The starting design was a 66-residue minibinder that laid its β-strands against the helices of bacterial alkaline shock protein 23.

Target sequence: MPKSSGFRPESPPSDGRQTGQVVITERAIADVVGLTVLECYGVVGMASPGLYRGVARLLTRDKLHQGIRVDSSKDQLKIELYLIVEYGLNVAEVAGNVRSQVAYSVERATRLRVTDLQVHIQGVRVGDE

Starting binder sequence: DVESIDVKLFTEKGIYDPEFEATEKGNTYEIRVSKKAIKKYKPTFITYNFRDKDGNFALEIEELPQ

Predicted structure:
């Protein structure tokens, strides 16, 4: 049976968004985003925001959060993510599907509204499969 | 103060609300998700959303082995 242990309730006197617990929660949101994206058709993987020697760097599964920025404010979520798409596909269609699936997954997990979701295509590759 | 706990199963076919039991153990919570739901939906990961009455929340994720 799966179980979650080690969670500690947020401190009551916190304003809710400025503690170490808030940072952990945004990391968990980024992880939901990354895992959702990897299941989307046509996505090779997540990429870091920058280019190394003119080439997008593919992130390993344990580092997906490095290609995702999450900003939570006043019950709203703003998400920015970077991905590499499979060669030969319609990039706009892949990005649109990713946008829809990520918003759905995050809103189901958090019950917060995703008000801004930017999908950046950092590169196109044949996929390392 | 945790007011509610949302558990979501993320699967290839959708996102489902399983039956679960929550037990407070010291300064942590133990969540036992229905074995039937796990077998039925075979989730790739599970999210746990711990919410208070002021709208603050903490989210945790558990990735399941294949």
């Amino acid at each position: 049976m799966p179980k979650s242990s080690g969670f500690r309730p947020e401190s009551p006197p916190s304003d809710g968004r400025q503690t170490g617990q808030v940072v952990i929660t945004e990391r968990a949101i980024a992880d939901v985003v990354g895992l959702t994206v990897l299941e989307c058709y046509g996505v090779v993987g997540m990429a870091s925001p920058g280019l190394y020697r003119g080439v997008a760097r593919l992130l390993t599964r344990d580092k997906l959060h490095q290609g995702i920025r999450v900003d939570s404010s006043k019950d709203q979520l703003k998400i920015e993510l970077y991905l590499i798409v499979e060669y030969g596909l319609n990039v706009a269609e892949v990005a649109g599907n990713v946008r829809s699936q990520v918003a759905y997954s995050v809103e189901r997990a958090t019950r917060l509204r995703v008000t801004d979701l930017q999908v950046h295509i950092q590169g196109v590759r044949v996929g390392d499969e | 103060d945790v007011e509610s706990i949302d558990v979501k199963l993320f699967t290839e076919k959708g996102i489902y609300d399983p039956e679960f039991e929550a037990t407070e153990k010291g300064n942590t919570y133990e969540i036992r998700v229905s074995k039937k739901a796990i077998k039925k939906y075979k989730p790739t990961f599970i999210t746990y959303n711990f919410r208070d009455k002021d709208g603050n929340f903490a989210l945790e994720i558990e990735e399941l082995p294949q």

All structures and binding outcomes described here were computed, not measured.

At the centre of the interface, the binder's Phe45, Phe57, Leu59 and Ile61 covered a largely nonpolar patch that included the target's Ala28, Ile29, Val32, Leu35, Ala109 and Leu112. Around it, the binder's Asp6, Asp17 and Glu63 formed salt bridges with the target's Arg111, Arg108 and Arg61, respectively. The binder's Asn49 and Arg51 made hydrogen bonds to the target backbone around Ala109 and Thr110.

## Design 1: positions 8 and 58

The binder took two edits, Lys8 to Leu and Ala58 to Glu. The lysine had sat near the target's Arg108, and the alanine against its Phe7 and Gln21. The predicted effect was positive, and this design became the parent, the best so far and the base for further edits.

Leu8 rested on the target's Arg108, while Glu58 found no lasting partner, and the binder shifted and gave up hydrogen bonds to the target's Thr25 and Thr110. Replacing charge repulsion with packing along the arginine probably helped, though neither edit was tested alone.

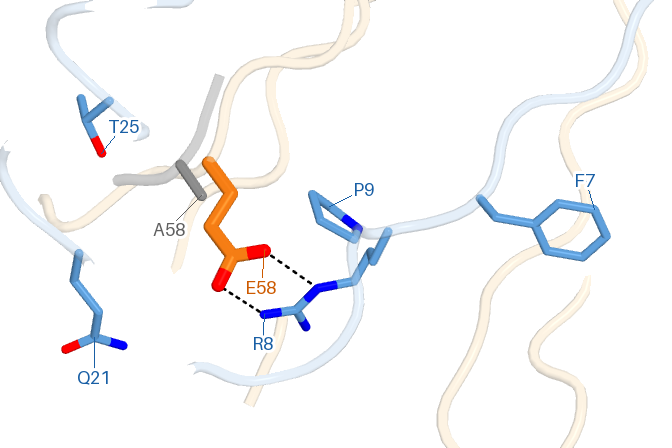
Ala58 to Glu near the target's Phe7 and Gln21, with the old side chain gray, the new one orange and target residues blue. In every panel, a dashed line is a polar contact in that particular model; the description keeps to bonds found in a majority of the models.

## Design 2: positions 31 and 35

Ile31 to His was paired with Lys35 to Ile. The isoleucine had grazed the target's Ser5 and Gly6, and the lysine its Lys3. The design ranked far lower than the parent. Neither new residue held a contact, and the binder moved, breaking the bridge from its Asp17 to the target's Arg108. Such faint original contacts suggested an indirect effect, perhaps through the binder's fold.

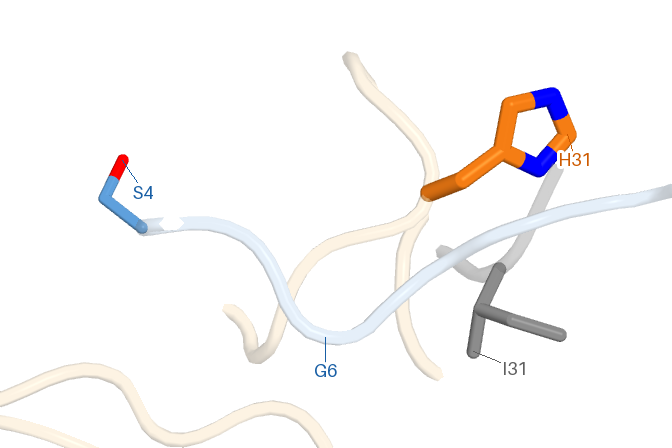
Ile31 to His, with the target's Ser4 and Gly6.

## Design 3: position 57

Phe57 to Ala removed a ring that had lain against the target's Thr25, Thr110 and Leu112. The modelled interaction got weaker. The binder slid so that Ala57 and Leu59 met the target's Ile24, losing packing with target Ile29 and the hydrogen bond from binder Arg51 to target Thr110. The ring had probably held the strand in place across the two helices.

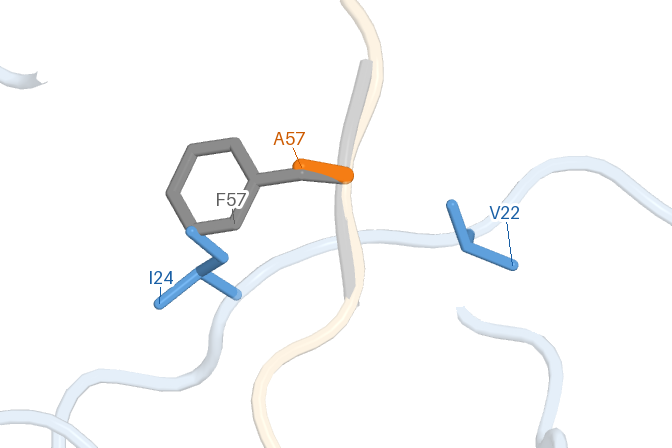
Phe57 to Ala near the target's Val22 and Ile24, with the old binder overlaid on the new pose.

## Design 4: position 31

Ile31 to Asn put a polar amide where the binder had brushed the target's Ser5 and Gly6. The result was a predicted loss. Asn31 did not engage the target, and although binder Val2 reached target Phe7, the binder's Asp17 again lost its salt bridge. Asparagine favors β-strands less than isoleucine does, so it may have supported the sheet less well.

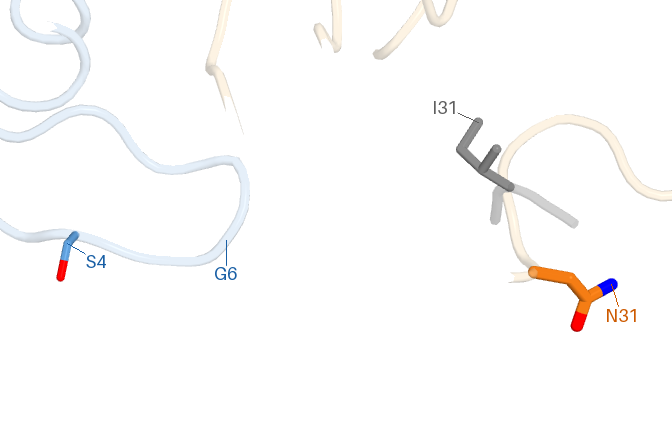
Ile31 to Asn, with the target's Ser4 and Gly6.

## Design 5: position 48

Tyr48 to Ala trimmed a side chain that had only skimmed the target's Ser5. By the model, this design was much less likely to bind. Ala48 met the target's Phe7, but binder Leu59 parted from target Ile29. The contacts hardly explained so large an effect; the ring may have braced its own strand.

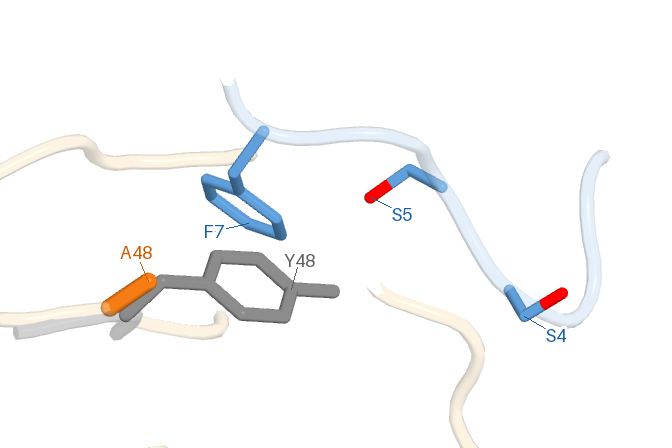
Tyr48 to Ala beside the target's Ser4, Ser5 and Phe7.

## Design 6: positions 51 and 59

Arg51 to Glu came with Leu59 to Val. The arginine had bonded to the backbone of target Thr110 and leaned on target Arg111 despite their like charges, while the leucine had nestled among the target's Ala28, Ile29 and Ala109. The predicted effect was strongly negative, and the binder could not be placed reliably. Glutamate cannot donate a hydrogen bond to a backbone carbonyl, and valine has a shorter reach than leucine, so either edit could have been responsible.

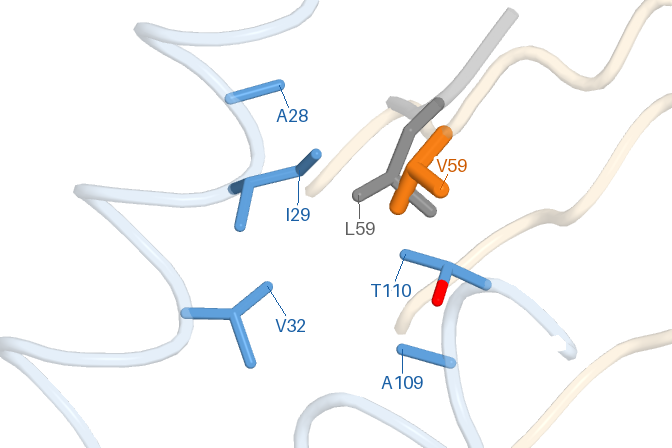
Leu59 to Val, overlaid on the parent's pose among the target's Ala28, Ile29 and Ala109.

## Design 7: position 61

Ile61 to Val took one carbon from a side chain touching the target's Ala28, Asp31 and Val32. The modelled interaction got stronger, and the edit was carried forward. Val61 kept the first two contacts, and the binder settled so that its Glu63 lay against the target's Arg61. The smaller residue, still well suited to a strand, may have allowed a closer fit.

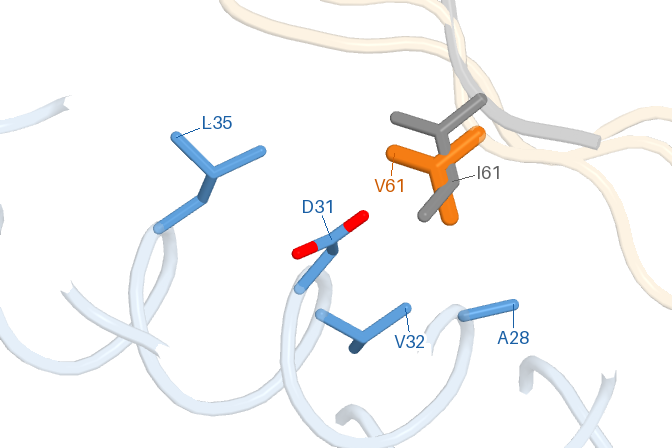
Ile61 to Val, with the target's Ala28, Asp31, Val32 and Leu35.

## Design 8: positions 59 and 62

Leu59 to Pro changed the residue seated among the target's Ala28, Ile29 and Ala109, and Glu62 to Ala changed one without a regular partner. A large predicted loss followed, with no dependable arrangement of the complex. Proline lacks a backbone NH and disrupts strands, making it the likelier cause, although the edits were not separated.

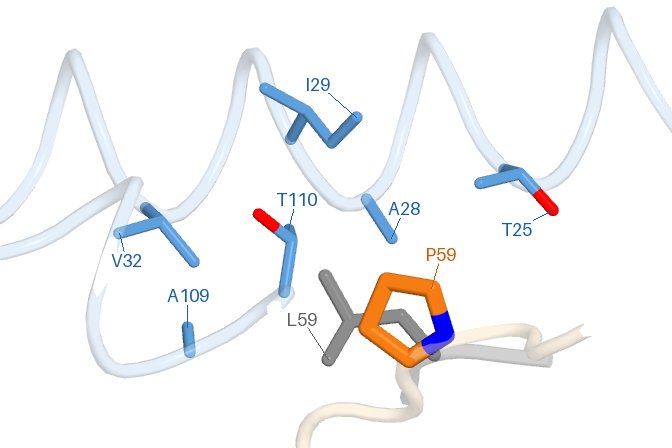
Leu59 to Pro, overlaid on the parent's pose near the target's Ala28, Ile29 and Ala109.

## Design 9: positions 12 and 28

Glu12 to Ser and Thr28 to Lys altered the binder's rim. The glutamate had lightly touched the target's Glu39, and the threonine its Arg8 and Pro9. This design ranked higher and became the parent. In a shifted pose, Ser12 stayed near target Glu39 and Lys28 grazed target Ser11. Removing an acid beside another acid may have helped, but these light contacts did not show which edit mattered.

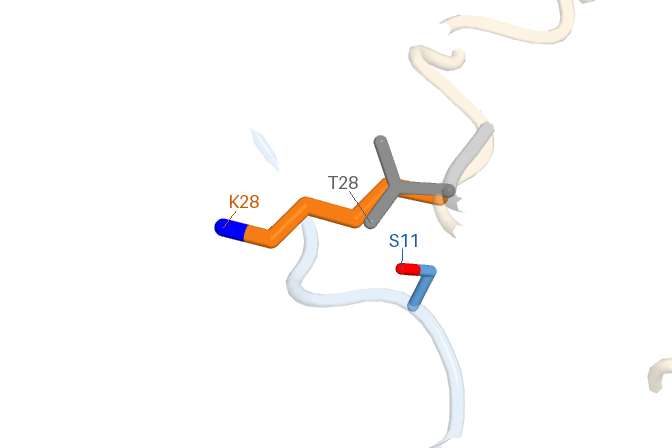
Thr28 to Lys near the target's Ser11, with the old binder overlaid on the new pose.

## Design 10: positions 15 and 50

The edits were Ile15 to Tyr and Phe50 to Tyr. The isoleucine had rested on the target's Tyr104 and Arg108, and the phenylalanine had just reached its Ser11. The model judged binding less likely. Tyr15 kept only the arginine contact, Tyr50 had no stable partner, and binder Glu63 lost its packing with target Arg61. A ring at position 15 may have fitted the helix surface less neatly.

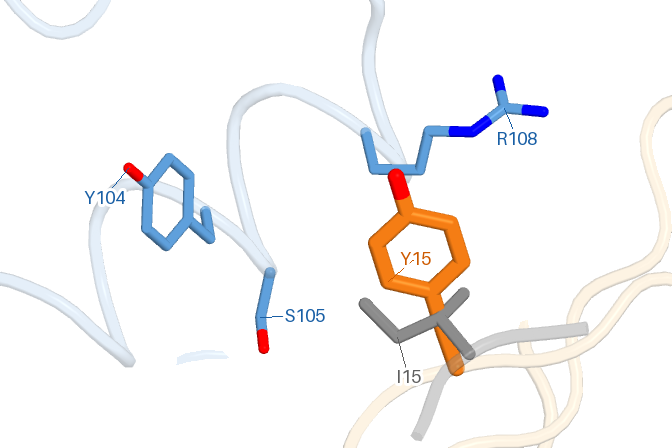
Ile15 to Tyr, with the target's Tyr104, Ser105 and Arg108.

## Design 11: positions 10 and 48

Phe10 to Val and Tyr48 to Phe changed rings that lay on the target's Ser105 and Pro9, respectively. The modelled interaction got much weaker. The binder adopted a different pose, with Val10 near target Val55 and Phe48 along target Gln122 to Val124, bonding backbone to backbone with the glutamine. The lost ring, the lost hydroxyl or both had apparently favored the original site.

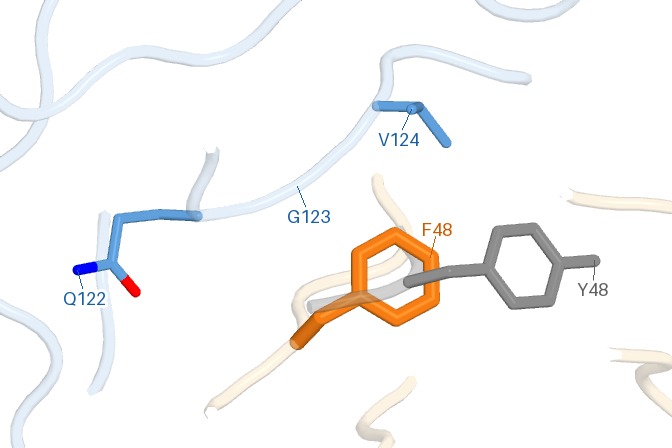
Tyr48 to Phe by the target's Gln122, Gly123 and Val124, with the old binder overlaid on the new pose.

## Design 12: positions 33 and 60

Val33 to Ser accompanied Glu60 to Tyr. Both old residues had brushed the target's N-terminal loop, the valine at Phe7 and the glutamate from Glu10 to Pro12. The predicted effect was negative. Tyr60 settled against target Phe7, while Ser33 made no lasting contact. Any benefit from the aromatic pairing may have been outweighed by losing a nonpolar strand residue.

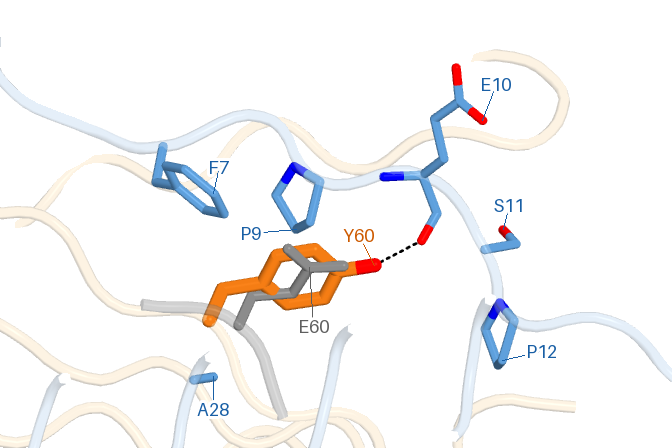
Glu60 to Tyr, with the target's Phe7 and Pro9 through Pro12.

## Design 13: positions 6 and 27

Asp6 to Gly was combined with Asn27 to Tyr. The aspartate had formed a salt bridge with the target's Arg111, and the asparagine had skimmed its Pro12. The design ranked far below the parent. The bridge vanished, and Tyr27 only grazed the target's Arg8 and Pro9. Binder Asn49 also lost its bond to target Ala109, and binder Phe57 left target Leu112. The salt bridge had plausibly anchored this edge, though glycine could also have loosened the strand.

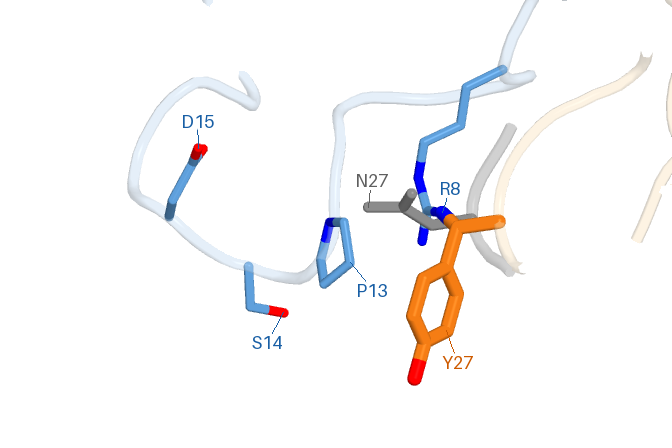
Asn27 to Tyr, with the target's Arg8, Pro13, Ser14 and Asp15.

## Design 14: positions 45 and 62

Phe45 to Leu and Glu62 to Gly were made together. The ring had covered the target's Val32 and Leu35, and the glutamate had lightly met its Phe7 and Pro9. The predicted loss was large. Leu45 kept both partners, and Gly62 had none. The binder shifted and gained some contacts, but its Thr44, Thr47 and Glu63 came away from the target's Glu39, Ala109 and Leu35. Reduced bulk or a more flexible strand could have unseated the sheet.

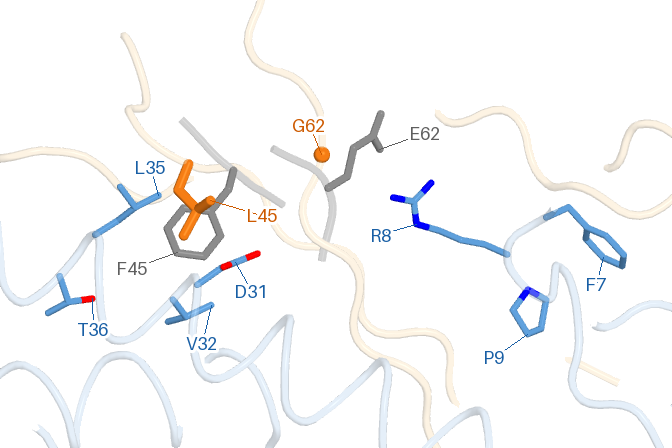
Phe45 to Leu and Glu62 to Gly, with the target's Phe7, Pro9, Val32 and Leu35.

## Design 15: position 32

Arg32 to Asn removed a positive charge that had lain against the target's Lys3 and near its Arg8. The predicted effect was roughly neutral, and the parent was retained. Asn32 had no persistent contact, so relief from repulsion may have been offset by lost packing.

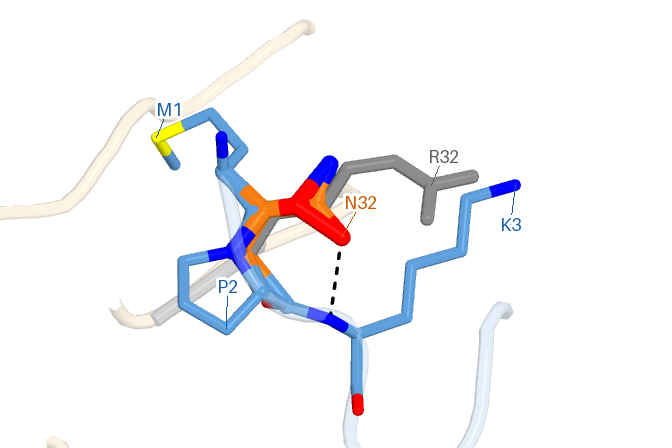
Arg32 to Asn near the target's Met1, Pro2 and Lys3, with the old binder overlaid on the new pose.

## Design 16: position 46

Ile46 to Leu reshaped a side chain that had not consistently reached the target. The design ranked about level with the parent and was not kept. The binder shifted, but Leu46 likewise stayed out of contact, suggesting that a similar nonpolar residue served equally well.

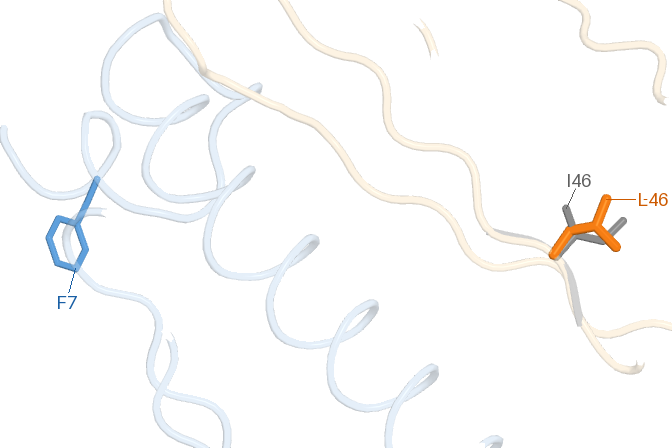
Ile46 to Leu, with the target's Phe7.

## Design 17: position 31

Ile31 to Val shortened a residue that in this parent rested on the target's Pro9. The modelled interaction was essentially unchanged, and the parent stood. Val31 lost the contact at no evident cost. Set beside histidine and asparagine, this suggested that a nonpolar, β-branched residue mattered here more for the binder's own structure than for touching the target.

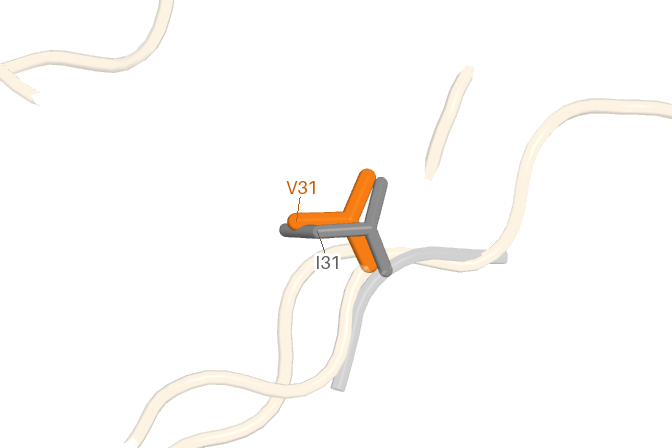
Ile31 to Val, with the old binder overlaid on the new pose and no target residue near enough to draw.

## Design 18: position 33

Val33 to His introduced a polar ring where the binder had faintly touched the target's Phe7. Binding became less likely, by the model. The binder moved, and His33 found no partner on the target. As with the earlier serine, the cost may have come from poorer packing within the binder.

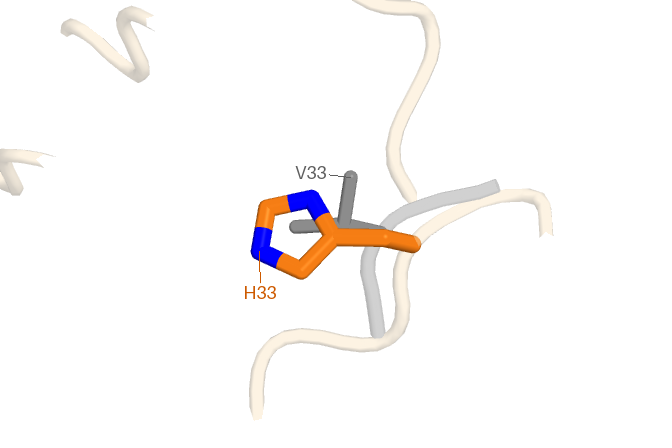
Val33 to His, with the old binder overlaid on the new pose and no target residue within drawing range.

## Design 19: position 59

Leu59 to Trp enlarged the side chain lodged among the target's Ala28, Ile29 and Ala109. The predicted effect was strongly negative, and no trustworthy pose emerged. The indole was probably too large for the space. Together with the valine and proline designs, each of which carried a second edit, this pointed to a site closely matched to leucine.

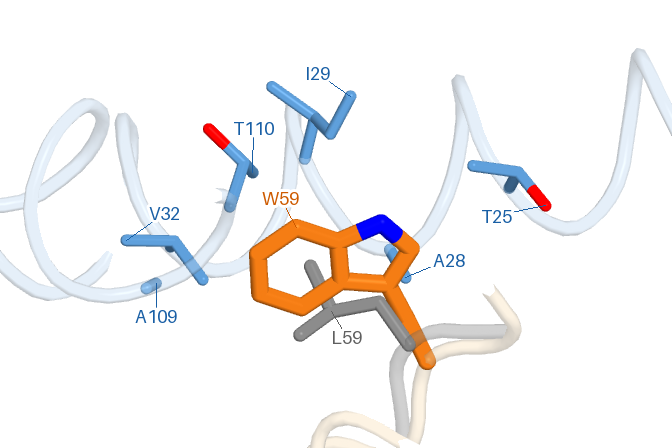
Leu59 to Trp, overlaid on the parent's pose among the target's Ala28, Ile29, Val32 and Ala109.

## What the predictions favored

Design 9 was the best overall and ranked far higher than the start, with a confidently predicted interface. It carried Lys8 to Leu, Glu12 to Ser, Thr28 to Lys, Ala58 to Glu and Ile61 to Val. Its Glu58, initially unpartnered, now touched the target's Pro12 and hydrogen-bonded to target Gln21.

Final binder sequence: DVESIDVLLFTSKGIYDPEFEATEKGNKYEIRVSKKAIKKYKPTFITYNFRDKDGNFELEVEELPQ

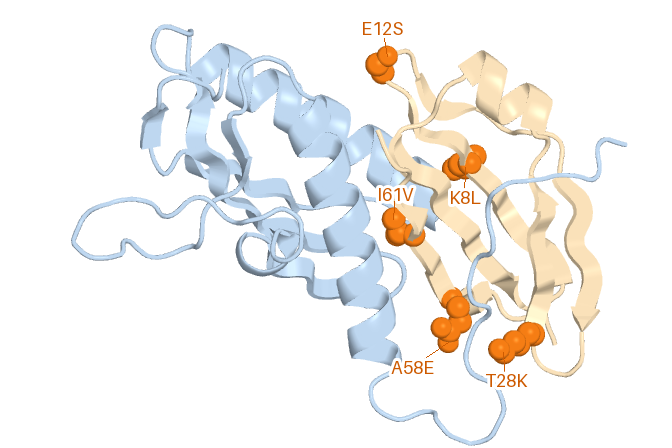
The whole final complex, with the target pale blue, the binder pale orange and side chains that differ from the start as orange spheres.

The predictions favored a sheet with closely sized nonpolar side chains facing the target's helices: leucine at binder position 59, phenylalanine at 57 and probably 45, and valine over isoleucine at 61. Around that centre, the best design kept Asp6, Asp17 and Glu63 opposite the target's arginines, and Asn49 and Arg51 as hydrogen-bond donors to its backbone. Paired edits suggested aliphatic residues at binder positions 8 and 15, beside the target's Arg108, and a neutral one at 12, near its Glu39.

The predictions also favored keeping the binder's Tyr48, Val33 and either isoleucine or valine at 31, despite their modest target contacts. They disfavored polar replacements at 31 and 33, trimming the binder's interface rings and resizing its Leu59, and every design that put glycine or proline into an interface strand was much less likely to bind, by the model.